Scientist: The target is a bacterial response regulatory domain-containing protein, and the site is a nonpolar patch ringed by charges of both signs. How does a helical minibinder cover the one while accommodating the other?

Target: MSQNLKNITDPSTQILIVDDNVQYSRILTRMLQTSLGYSHIMHSESTKEAFEMIAREPERFKLIFVDYRFPTGETGGELLEALKQASLLQDKIAFLITSEPTVDNLKQAMQAGAKGVVAKPFDTSELKKQLSKVDRDLAMDEKESF

Starting binder: SFDEMLIELKKIFEKKLKAIKKLKEKDNSEEARKILDKEEKNLFQNYFEQQIKILRLKKEEEKKKKQ

In silico complex, binder last:
Amino acid sequence: MSQNLKNITDPSTQILIVDDNVQYSRILTRMLQTSLGYSHIMHSESTKEAFEMIAREPERFKLIFVDYRFPTGETGGELLEALKQASLLQDKIAFLITSEPTVDNLKQAMQAGAKGVVAKPFDTSELKKQLSKVDRDLAMDEKESF
Amino acid sequence: SFDEMLIELKKIFEKKLKAIKKLKEKDNSEEARKILDKEEKNLFQNYFEQQIKILRLKKEEEKKKKQ
Repeated sequence: MSQNLKNITDPSTQILIVDDNVQYSRILTRMLQTSLGYSHIMHSESTKEAFEMIAREPERFKLIFVDYRFPTGETGGELLEALKQASLLQDKIAFLITSEPTVDNLKQAMQAGAKGVVAKPFDTSELKKQLSKVDRDLAMDEKESF
Repeated sequence: SFDEMLIELKKIFEKKLKAIKKLKEKDNSEEARKILDKEEKNLFQNYFEQQIKILRLKKEEEKKKKQ
């Protein structure tokens, strides 16, 4: 029985934000807290640290927001792909955040295992829309599994 | 193949992680925890770095096949 997506709206959902930009992480944290009621939000400034945090506690974070570009040269897509190869992504919902939502970037995100992409800048309404889209897609999948 | 390298890398990582966790169970001293926590952190980060290297090589091979 799959439980990985039933609790995404639960206020106790553990969230990881992976973004080297502290100001942007603060803005996203505030949206998640004040508009959506989440209270367990952690931040990582690097892909390497994020991988360690997730691998150390594989069941802790269920919702992940990952920025696309990092100063060290890795991308958020590479982080997601590494998590998938390690079997650490299948019970999680990952969103890739990008300031350049091109067709190629969208393809790479989905191939890496992201459930959605959020274009910068965004507001609470757009964030809710993307979360609702994931819920709708999961309802479709459950109907097809009999 | 690169996929076989990724599978083998994961097996090595899982084996080493299991060994560290067993050592943590045997020795609960604060000194042992500091050493083993550092070893565990290094293991996670080295695994990630090796994954990225292999994944990038796989992408380079795929680009060459498309040319």

Colleague: Mostly through its second helix. Every structure and outcome here is a model's prediction, with no laboratory measurement behind it. Each design is compared with the parent sequence, the best one so far.

Scientist: What does Y47L do on that helix?

Colleague: The predicted effect is negative. Tyrosine reaches target F51 and A86, while leucine keeps only F51. Binder K10 and Q51 lose contacts too, so the larger ring may support its neighbors.

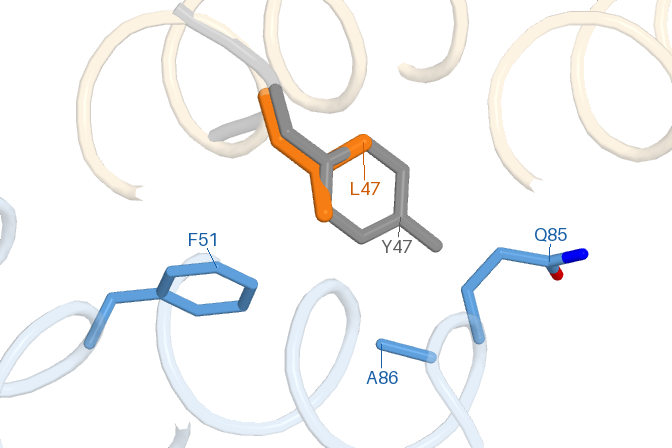
Y47L beside target F51, Q85 and A86, with the old side chain gray, the new one orange and target residues blue. Throughout, dashed lines are the polar contacts of just the one model drawn; the text counts only contacts that most of the models share.

Scientist: And F44I, a turn earlier?

Colleague: Predicted affinity is higher, and this becomes the parent sequence. Isoleucine keeps target E52 and A55 but trades R56 for F51. Target R56 now pairs with binder D37 and lies against E40, perhaps because removing the ring gives it room.

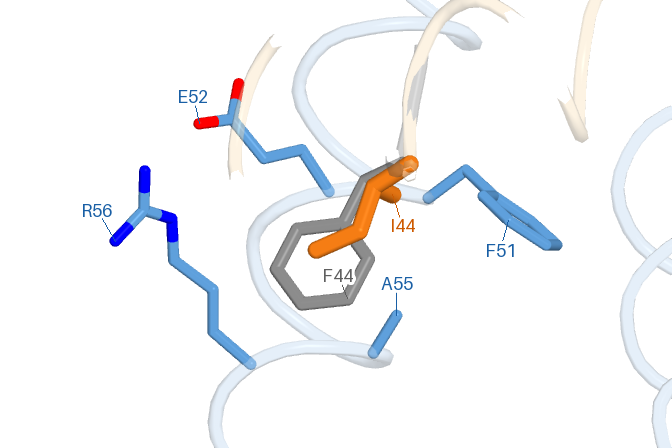
F44I with target F51, E52, A55 and R56.

Scientist: What about F48V, mid-helix?

Colleague: By the model, it is far less likely to bind. The phenylalanine nestles among target T47, K48, F51, L79 and A82, and with valine no reliable pose emerges. Valine is presumably too short to fill that space.

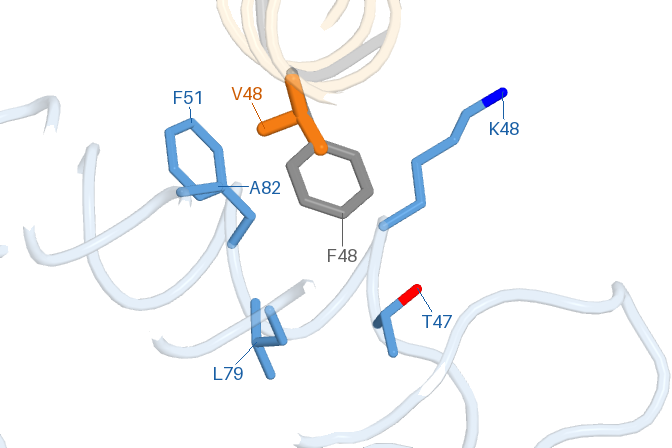
F48V laid onto the parent's pose, with target T47, K48, F51, L79 and A82.

Scientist: How does R56P fare, farther along?

Colleague: It ranks worse. The binder's arginine forms a salt bridge with target E78 and a hydrogen bond to the G73 backbone. Proline only grazes E78, and it may also strain the helix.

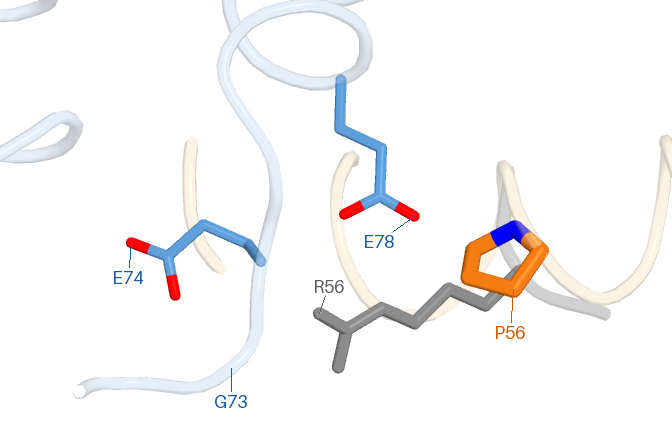
R56P with target G73, E74 and E78.

Scientist: And E40W, earlier in that helix?

Colleague: The modelled interface deteriorates. Tryptophan still rests against target R56 but cannot replace the salt bridge, and binder D37 loses its backbone hydrogen bond to that arginine. Bulk seems a poor substitute for charge here.

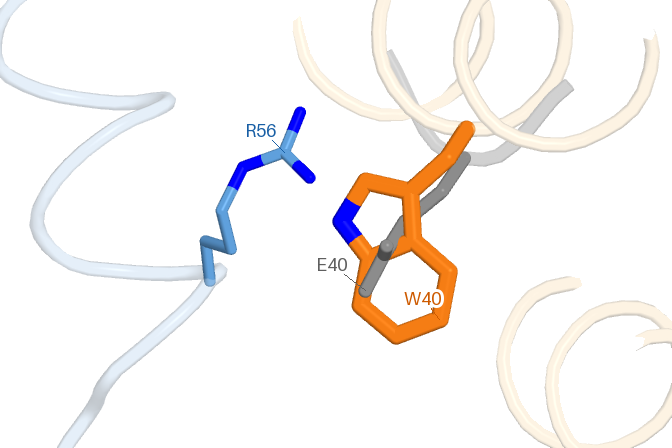
E40W with target R56.

Scientist: What happens with Q51F?

Colleague: Predicted affinity is lower. Glutamine touches target F51 and hydrogen-bonds to the A82 backbone. The ring gives up both, lying against E81, A82 and Q85. Binder K10 gains contact with Q85, but D37 and E40 loosen their hold on target R56. The rigid ring may shift the helix.

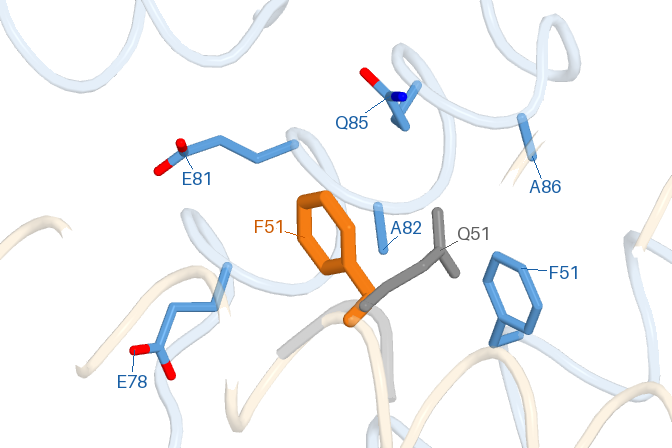
Q51F with target F51, E78, E81, A82, Q85 and A86.

Scientist: What about the charge reversal E49K?

Colleague: The predicted effect is strongly negative. Glutamate pairs with target K48, whereas the lysine design has no dependable pose. Repulsion between the lysines is a plausible cause.

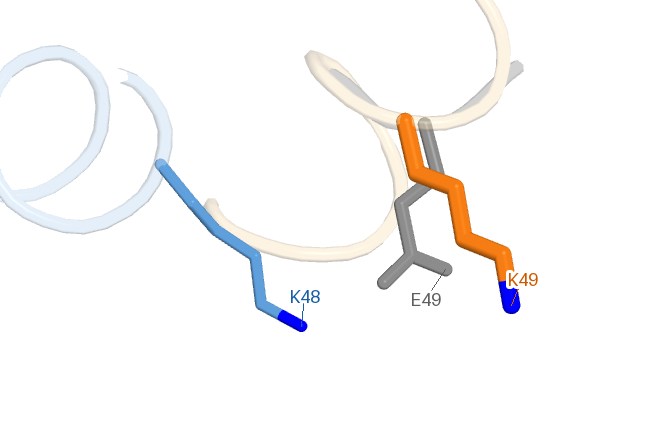
E49K laid onto the parent's pose, with target K48.

Scientist: And K24D in the first helix, together with F48E?

Colleague: That ranks far worse, with no convincing pose. Aspartate might relieve the repulsion between binder K24 and target R56, but glutamate puts a charge in the phenylalanine's largely nonpolar seat. Given F48V, I suspect that edit, although the pair doesn't separate them.

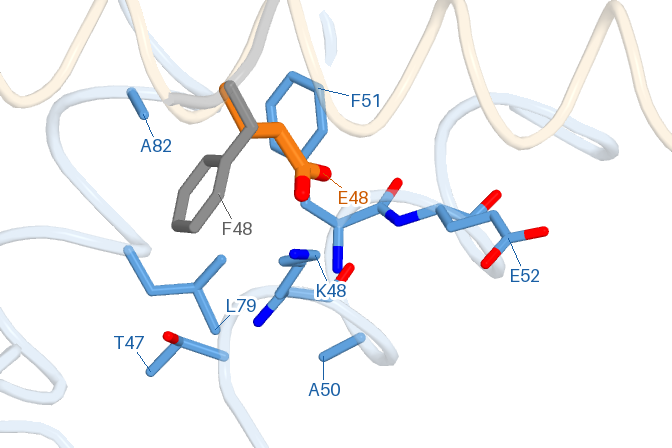
F48E laid onto the parent's pose, with target T47, K48, A50, F51, E52, L79 and A82.

Scientist: How about L17E with Q51E, one on each helix?

Colleague: Predicted affinity is much lower. Originally L17 brushes target A55 and Q51 lies on F51 and A82. Now the binder docks differently, with E17 paired to target K107 and E51 against K115. The acids may prefer those lysines to the nonpolar patch.

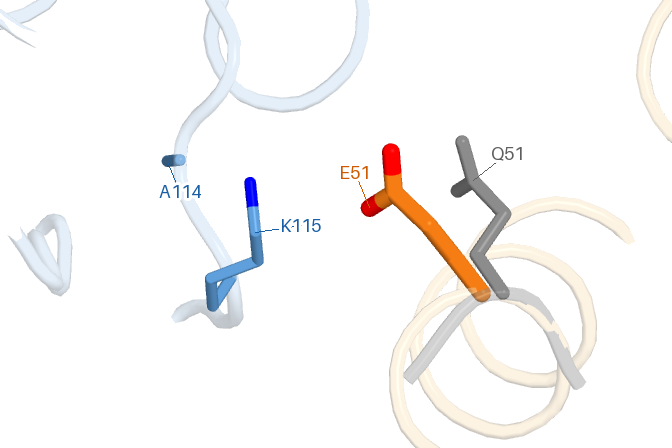
Q51E with target A114 and K115, the old binder laid onto the new pose.

Scientist: What does Q45D do?

Colleague: The model finds it less likely to bind. Both side chains touch target K48, but glutamine hydrogen-bonds to target E52, while aspartate brings a like charge near it. That exchange probably explains the loss.

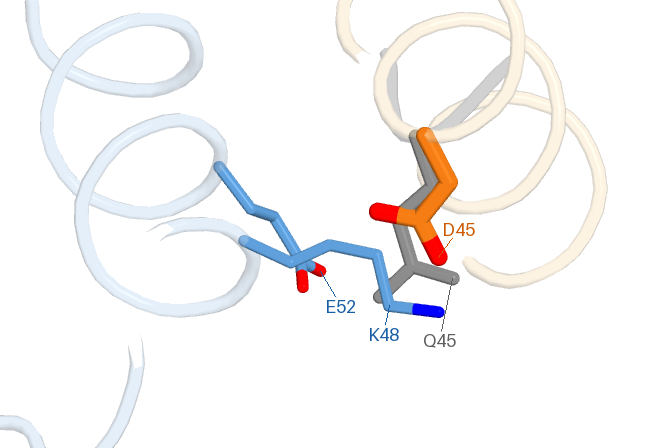
Q45D with target K48 and E52.

Scientist: And L6R with K10M, in the first helix?

Colleague: The modelled interface deteriorates sharply. Arginine keeps leucine's contact with target Q85, but methionine barely reaches Q85 and loses lysine's contact with A86 and hydrogen bond to S87. Binder Q45, Y47 and Q51 also shed interactions. Neither edit can be blamed alone.

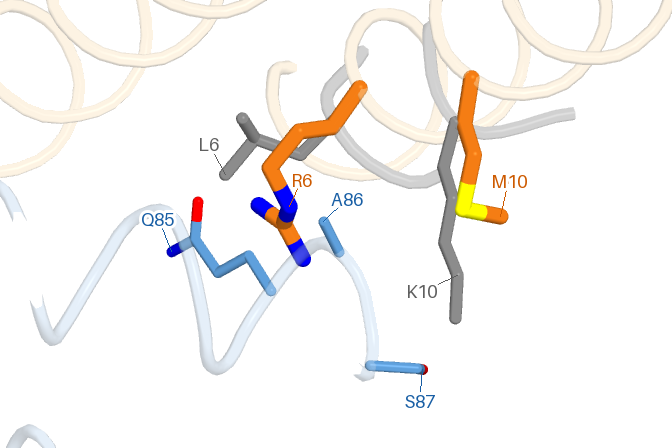
K10M and L6R with target Q85, A86 and S87.

Scientist: What about K21E with L55R?

Colleague: The model rates it far less likely to bind, and finds no trustworthy pose. In the parent sequence, K21 skims target A55 and R56, and L55 rests on target E81. Both new charges look complementary, so the contacts don't explain this.

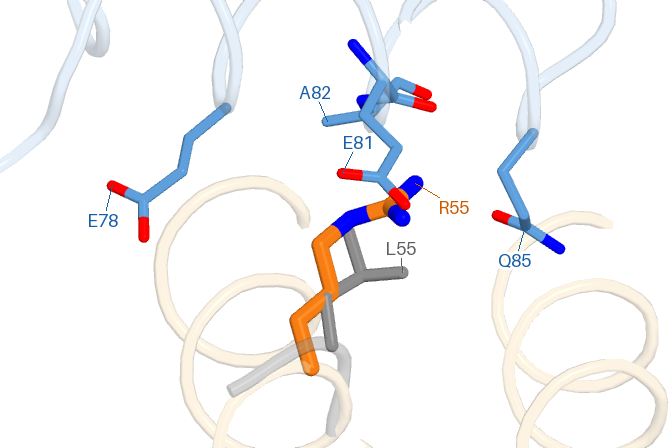
L55R laid onto the parent's pose, with target E78, E81, A82 and Q85.

Scientist: And Q45H with Q51M?

Colleague: The modelled interface improves, and both edits join F44I in the parent sequence. Histidine keeps the contact with target K48 and the hydrogen bond to E52, and packs against E52 too. Methionine gives up the backbone hydrogen bond but keeps target F51 and A82 and adds Q85. Its flexibility may fit better than phenylalanine's ring, though the credit can't be divided between the edits.

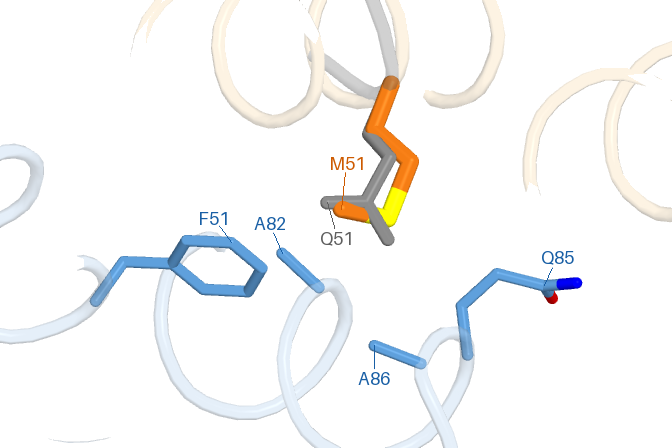
Q51M with target F51, A82, Q85 and A86.

Scientist: What does L6I do?

Colleague: Predicted affinity is about the same, so the parent sequence stays. Either side chain rests on target Q85. Binder K10, M51 and L55 gain contacts, while M51 leaves target F51, and these shifts may cancel.

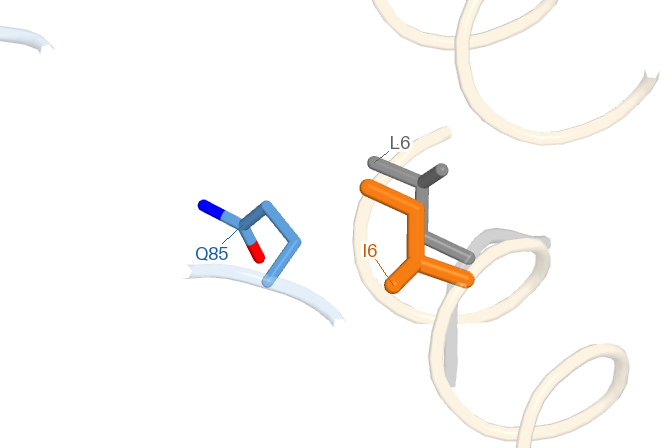
L6I with target Q85.

Scientist: And L6I combined with K24R?

Colleague: It ranks about level and isn't kept. The same shifts recur, and binder D37 loses its salt bridge. Arginine, like lysine, leaves a positive charge near target R56, so little changes chemically there.

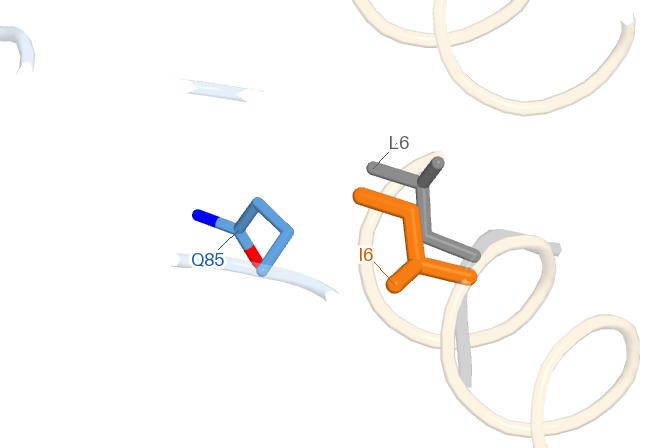
L6I with target Q85, in the design that also carries K24R.

Scientist: How about E39Q with E49G, in the second helix?

Colleague: The predicted effect is neutral, and neither is kept. Position 39 has no lasting target contact either way. Glycine drops the salt bridge to target K48, which suggests that E49K suffers more from adding a positive charge than from losing that bridge.

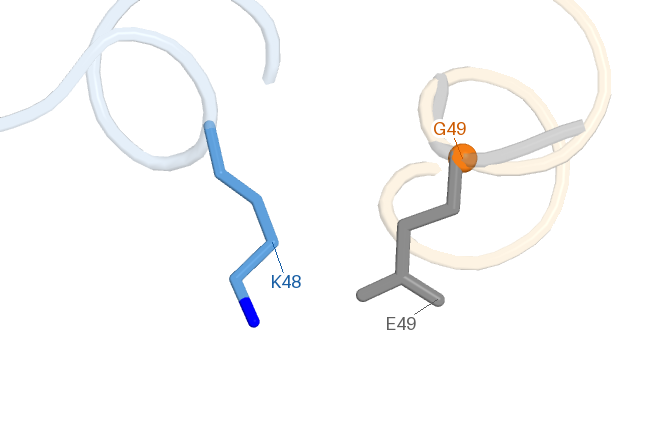
E49G with target K48.

Scientist: And E49W with I52R?

Colleague: That ranks worse. Tryptophan loses target K48 and finds no steady partner. Arginine leaves isoleucine's place on target E78 to pair with E74. Since the design with glycine at 49 holds level, I52R or tryptophan's bulk may be responsible.

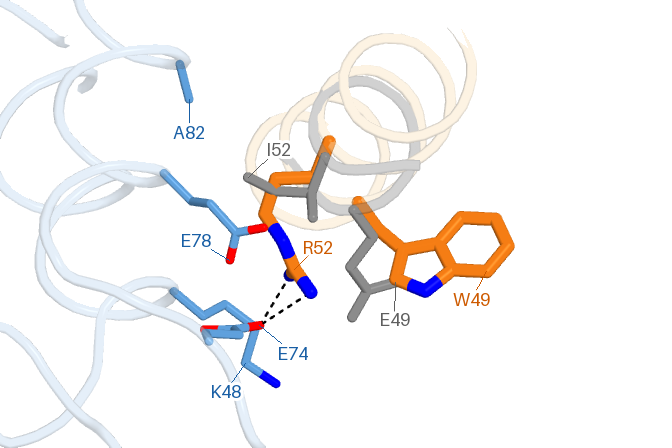
I52R and E49W with target K48, E74, E78 and A82.

Scientist: What about K18A, in the first helix?

Colleague: The modelled interface is essentially unchanged, and the parent sequence stands. Neither residue has steady contact with the target, which probably explains the indifference.

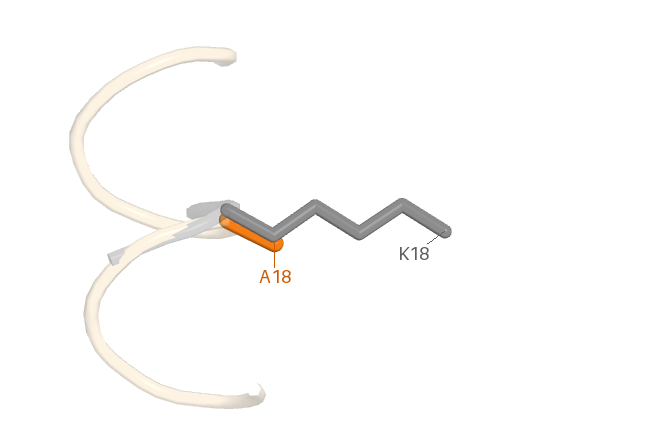
K18A, with no target residue near enough to draw.

Scientist: Which design is best overall?

Colleague: The one carrying F44I, Q45H and Q51M. It ranks far better than the start, with a confidently predicted interface.

Final binder: SFDEMLIELKKIFEKKLKAIKKLKEKDNSEEARKILDKEEKNLIHNYFEQMIKILRLKKEEEKKKKQ

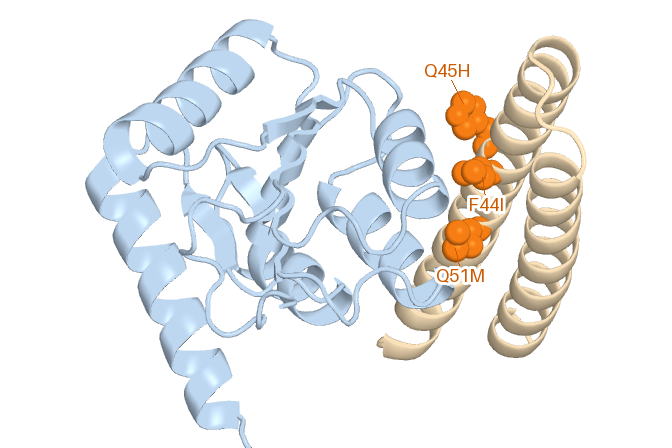
The final complex, with the target pale blue, the binder pale orange and side chains that differ from the start as orange spheres.

Scientist: So what does this target want from a binder?

Colleague: The predictions favor a nonpolar core around target F51 and A82: phenylalanine at binder position 48, tyrosine at 47 and the more compact isoleucine at 44. Methionine at 51 is favored in combination with histidine at 45, which hydrogen-bonds to target E52.

At the rim, they favor acids at binder positions 37 and 40 for target R56, and arginine at 56 for target E78. Binder K10, I52 and L55 seem worth keeping, though the evidence comes only from paired edits. Positions 18 and 39 appear tolerant, and 6 accepts leucine or isoleucine.

The predictions argue against shrinking 47 or 48, putting charge into the core, bulky rings at 40 or 51, and proline at 56. Like charges also deserve care, particularly an acid at 45 near target E52 or a lysine at 49 near target K48.